User: The target is an HTH araC/xylS-type domain-containing protein, possibly just one domain of it: MKEKRVSALNAEIAEKRRLMRAAYGKACISPTELAAEVGYSPHARFGDMWAQRNGIPPVQLGPRKRVYEIDLVAKAIVQARGMC

The starting design is a 93-residue minibinder: SSADEARYLRRALRRIVRVIRRFLRRRSDDTEESRRARRILRRIIRRIERFLRSGDDADIVDFFLEVLDWLVALARRYPEAQPLLEAIHRALE

Folding the sequences together gives this model.
Amino acid sequence: MKEKRVSALNAEIAEKRRLMRAAYGKACISPTELAAEVGYSPHARFGDMWAQRNGIPPVQLGPRKRVYEIDLVAKAIVQARGMC
Amino acid sequence: SSADEARYLRRALRRIVRVIRRFLRRRSDDTEESRRARRILRRIIRRIERFLRSGDDADIVDFFLEVLDWLVALARRYPEAQPLLEAIHRALE
């Protein structure tokens, strides 16, 4: 019972990761892209707020440039669905 | 700063309410789906206004994201609400 639910969740996460990697053509997305992905206004602030709420650390590329790993974002998106 | 962020998010919430109210004043189809979507929107307004009256900004980031999540979910379930979501995007630019 618990194992069957976890297996289905893992399959959903893997599919979301595949779809996002295909859509963006890269392993990481910007805060603006993250906001748009979850349906928000494409504002970097909203993407950063969402990542922080979901415990996703940024990958710092420079003083003012950060990105988020698709694999972590996709997992968090699928996990948030299960909480509704 | 934290105070500046809270001020920005409170302004954003007030803009969202204004856009929703404008949308609700428009004529719509008299269908069960349209009535259901409009009832949800009125509920969202009441929750936002209750939060704004509280003056308590401790949870404003989490609450703001909840509001956005509710609106996204509404627009996905009720396609007639897609123009509302687009208007909200524009108001938050």

How does it sit on the target?

Reply: Binder helix 3 supplies most contacts. Its Val61, Phe64, Leu65 and Leu68 cover a patch formed by target Tyr40, Phe46 and Met49, Val72 meets target Gly39, and Asp69 bonds with target Tyr40 and Arg53. Helix 1 adds Tyr8 and Leu9, and helix 4 adds His89 and Leu92. All structures and outcomes here are computed, not measured.

User: Following Leu9→Val, how does predicted binding compare with the start?

Reply: It is worse. Leu9 rests against target Met49, which the shorter valine may struggle to reach. The variant has no reliable pose to confirm this.

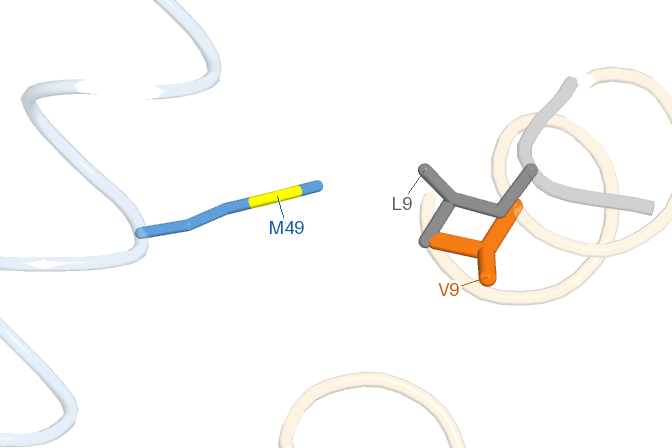
Leu9→Val beside target Met49, with the old side chain gray, the new one orange and the target blue. Each close-up shows one of several predicted models, with close polar atoms joined by dashes; the text counts only contacts that most of the models share.

User: Is the Asp69→Leu variant predicted to lose affinity?

Reply: Yes, the predicted loss is large. Asp69 hydrogen-bonds to target Tyr40 and forms a salt bridge with target Arg53. Leucine can do neither, which probably explains why no convincing complex emerges.

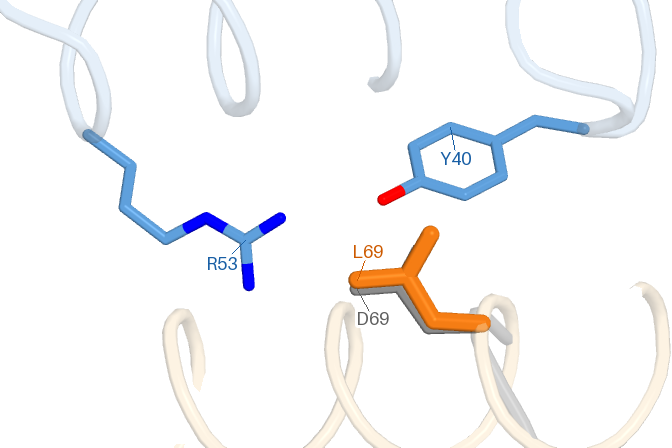
Asp69→Leu laid onto the earlier pose, with target Tyr40 and Arg53.

User: Would Asp69→Trp + His89→Tyr be expected to mature affinity?

Reply: No, it sharply erodes predicted affinity, and the binder's placement becomes uncertain. Asp69's charge disappears again, while a larger ring replaces His89 against target Tyr40 and Ser41. Either swap could contribute.

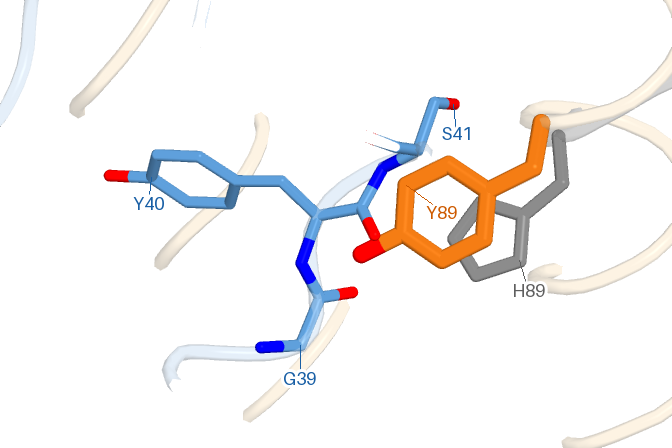
His89→Tyr laid onto the earlier pose, with target Gly39, Tyr40 and Ser41.

User: Say whether Glu66→Asp + Leu68→Asp raises predicted binding.

Reply: It doesn't; predicted binding falls, with no dependable pose. Glu66 only grazes target Arg53, whereas Leu68 lies against target Tyr40 and Phe46. Burying a charge beside those rings is plausibly costly, though this pair cannot separate the swaps.

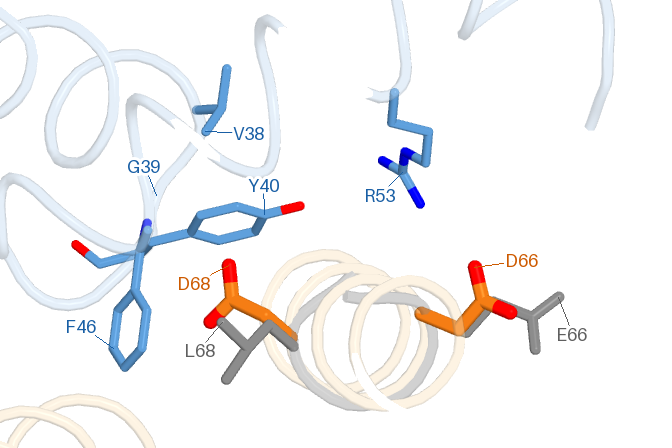
Glu66→Asp + Leu68→Asp laid onto the earlier pose, near target Tyr40, Phe46 and Arg53.

User: Would you keep Leu65→Asp + Leu68→Ile or drop it?

Reply: Drop it; modelled binding suffers badly. Leu65 nestles among target Tyr40, Met49 and Arg53, where aspartate would remove nonpolar surface. Isoleucine also changes the branching at binder position 68. Neither can be placed reliably.

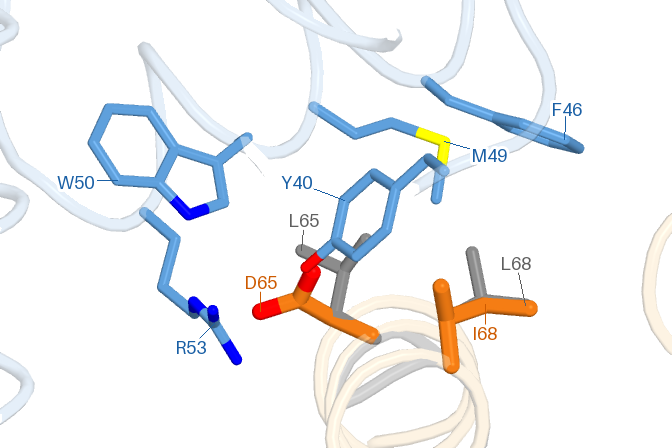
Leu65→Asp + Leu68→Ile laid onto the earlier pose, near target Tyr40, Phe46, Met49 and Arg53.

User: With Phe64→Asp, is the binder expected to become less sticky?

Reply: Yes, it is predicted to be less sticky. Phe64 contacts target Phe46, and a small carboxylate is probably a poor substitute for that aromatic packing. The new arrangement is unresolved.

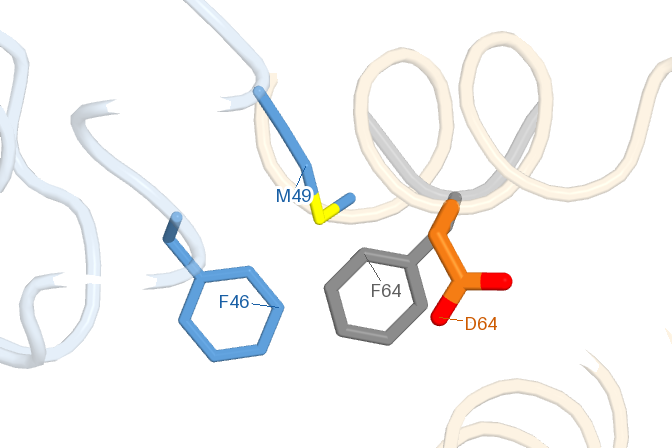
Phe64→Asp with target Phe46 and Met49.

User: Following Glu5→Gln, how does computed binding compare?

Reply: It is better, making this the best design so far. In helix 1, Glu5 brushes target Met49; Gln5 brushes target Arg45 as well. The swap removes a charge while preserving length, but such faint contacts don't explain the gain.

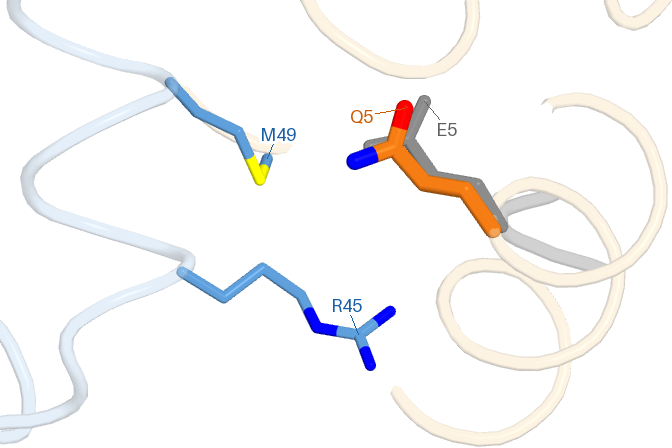
Glu5→Gln with target Arg45 and Met49.

User: With Gln5 carried forward, does Val61→Ile + Leu92→Ala lose predicted affinity?

Reply: Yes, predicted affinity drops steeply, leaving no trustworthy pose. Val61 touches target Met49, while Leu92 leans on target Phe46 and has a backbone hydrogen bond with target His43. Isoleucine might crowd the first site, or alanine might leave a gap at the second.

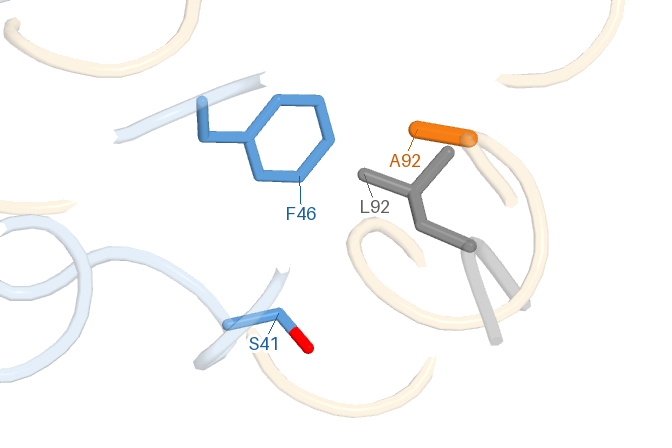
Leu92→Ala with target Ser41 and Phe46.

User: Would Leu68→Val count as affinity-maturing in the predictions?

Reply: No, it severely erodes computed affinity. In the best design so far, Leu68 presses against target Tyr40. Valine is shorter and less suited to a helix, either of which might explain the unsettled pose.

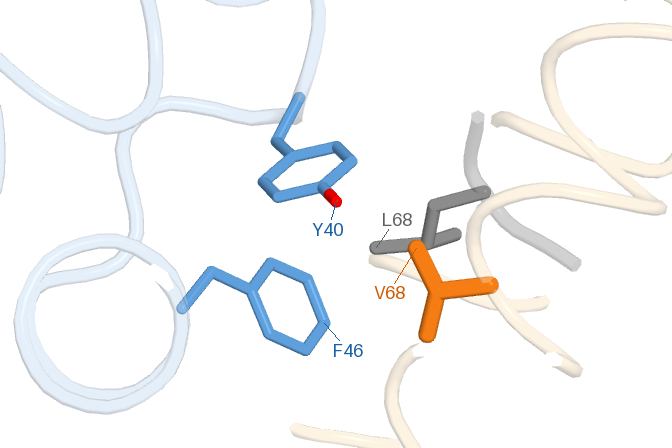
Leu68→Val with target Tyr40 and Phe46.

User: Say whether Glu66→Pro raises modelled binding.

Reply: It doesn't; it lowers it. Pro66 makes fuller contact with target Arg53 than glutamate does, but the arginine's salt bridge shifts from binder Asp69 to binder Asp62. That may be a poor trade, and proline may also strain helix 3.

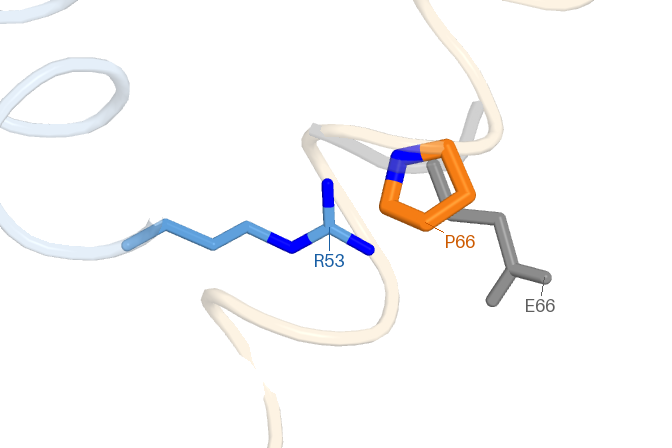
Glu66→Pro with target Arg53.

User: Would you keep or drop Glu66→Asp alone?

Reply: Keep it; predicted binding improves, and Asp66 joins Gln5. A glancing contact with target Arg53 becomes a salt bridge, presumably because the shorter side chain positions its charge better. This points to Leu68→Asp as the likely problem in the earlier pair.

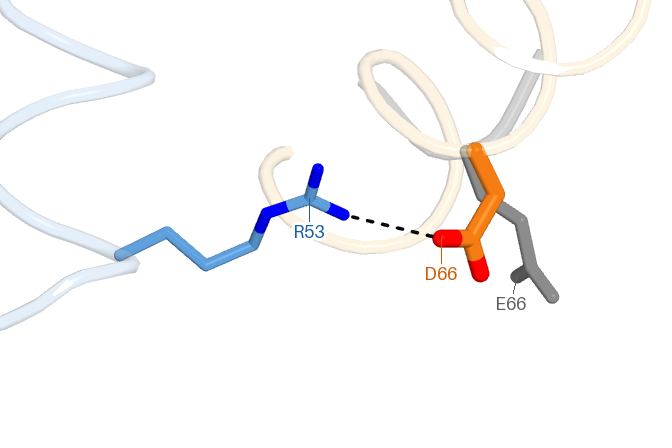
Glu66→Asp with target Arg53.

User: With Gln5→Tyr + Leu9→Glu, does the modelled binder become less sticky?

Reply: Yes, far less sticky in the prediction, with no clear docking position. Gln5 lightly touches target Arg45 and Met49, and Leu9 covers that methionine. A charge beside it could be unfavorable, as could tyrosine's bulk.

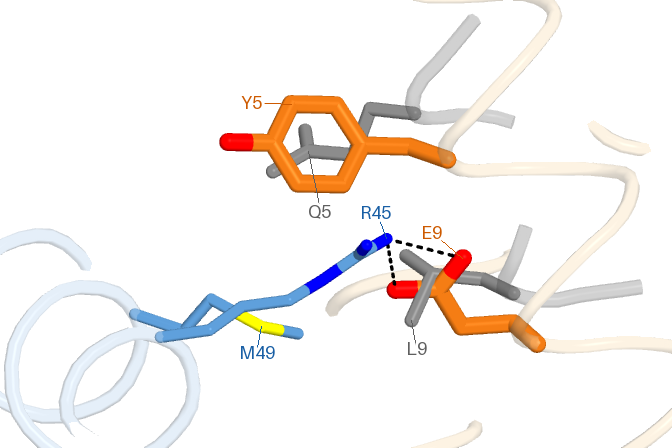
Gln5→Tyr + Leu9→Glu with target Arg45 and Met49.

User: Following Phe64→Val + Val72→His, how does predicted binding compare with the best design so far?

Reply: It is much worse. Phe64 now spans target Phe46 and Met49, and Val72 fits against target Gly39. Shrinking the first may open a cavity, and enlarging the second may crowd the target backbone, but the new contacts are uncertain.

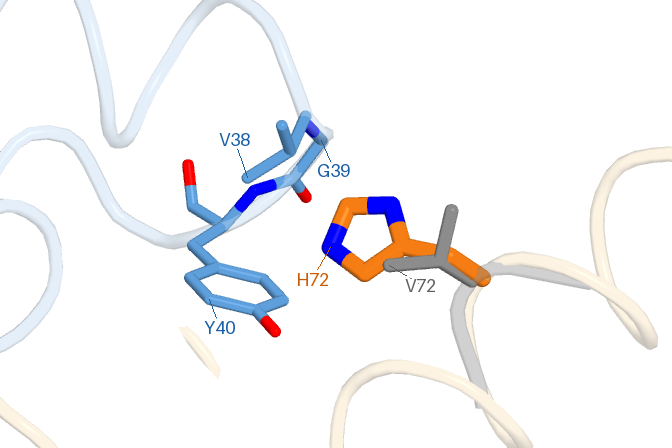
Val72→His laid onto the earlier pose, with target Val38, Gly39 and Tyr40.

User: Does the Val61→Ser + Leu68→Met variant lose computed affinity?

Reply: No, it gains computed affinity, and both swaps carry forward. Ser61 has less contact with target Met49 than valine does, while Met68 preserves the packing against target Tyr40. Elsewhere, binder Gln5 gains a hydrogen bond to target Arg45, and binder Leu65 reaches target Trp50. A small serine and a flexible methionine may let the helices settle better, but neither earns the credit alone.

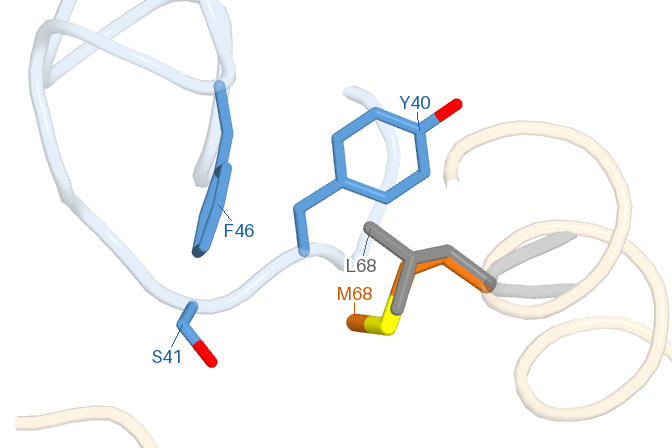
Leu68→Met with target Tyr40, Ser41 and Phe46.

User: Would Leu9→Lys be expected to mature affinity?

Reply: No, it greatly erodes predicted affinity, and no firm pose remains. Lysine brings a charge to where leucine covers target Met49. Together with the valine result, this suggests the site needs both reach and nonpolar character.

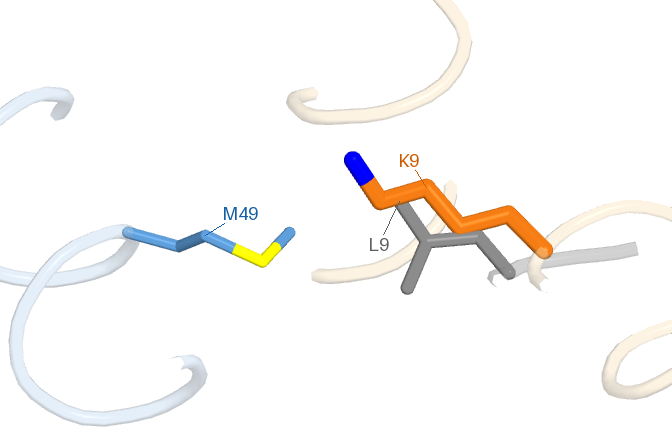
Leu9→Lys with target Met49.

User: Say whether Glu93→Ala raises predicted binding.

Reply: It doesn't; predicted binding is about flat, so Glu93 stays. At the binder's tail, either residue only skims target His43, suggesting this charge matters little.

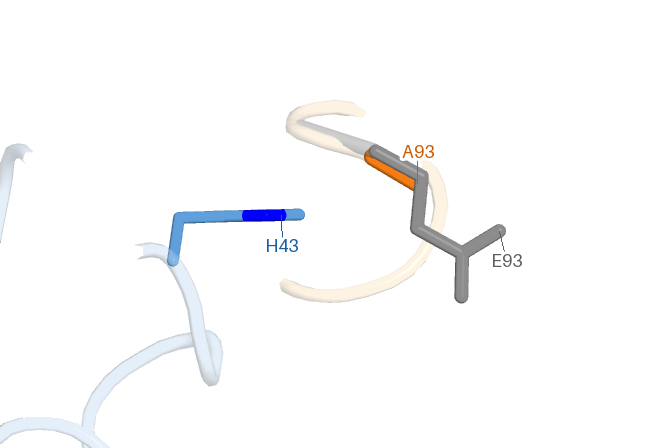
Glu93→Ala with target His43.

User: Would you keep the binder's Arg38→Lys swap or drop it?

Reply: Either way; modelled binding hardly shifts, and arginine stays. Neither side chain makes lasting contact with the target from this spot in helix 2.

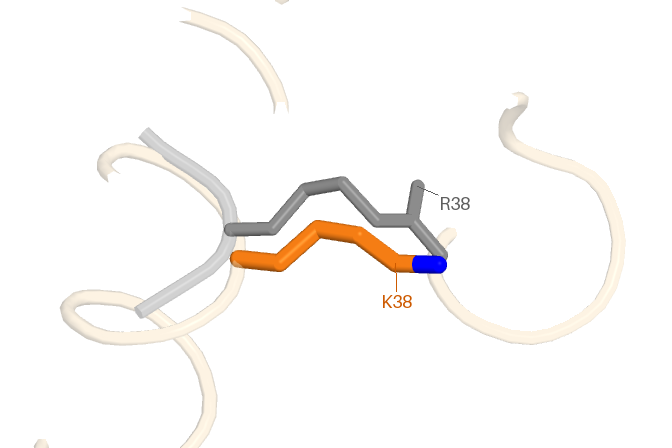
Binder Arg38→Lys, with no target residue near enough to draw.

User: Which design comes out best overall?

Reply: The one carrying Glu5→Gln + Val61→Ser + Glu66→Asp + Leu68→Met. It has a confidently modelled interface and is predicted to bind far better than the start.

Its sequence is: SSADQARYLRRALRRIVRVIRRFLRRRSDDTEESRRARRILRRIIRRIERFLRSGDDADISDFFLDVMDWLVALARRYPEAQPLLEAIHRALE

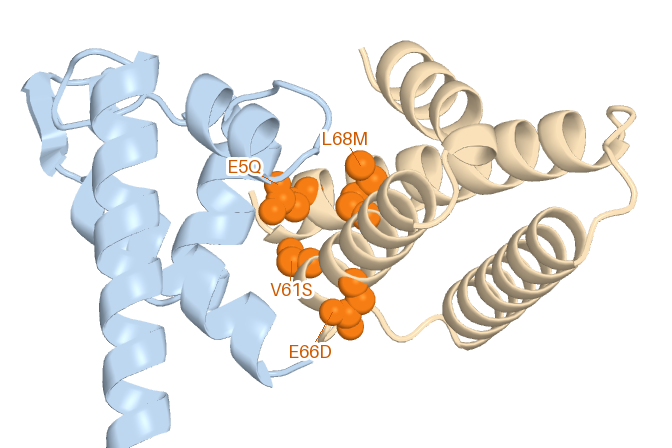
The final complex, with the target pale blue, the binder pale orange and the changed side chains as orange spheres.

User: What does this target want from a binder?

Reply: The predictions favor a nonpolar core over target Tyr40, Phe46 and Met49. The binder supplies leucines at 9, 65 and 92, an aromatic ring at 64, and methionine at 68 paired with a small serine at 61, with compact Val72 alongside. The evidence for 61, 65, 72 and 92 comes only from combined swaps. Binder Tyr8 and His89 also make contact, but neither is varied alone.

Around that core, they favor aspartates at binder positions 66 and 69 facing target Arg53, with Asp69 also bonding to target Tyr40, and neutral Gln5 near target Arg45. They disfavor charges in the core, shortening binder position 9 or 68 to valine, proline at 66, and replacing Asp69 with a hydrophobic side chain.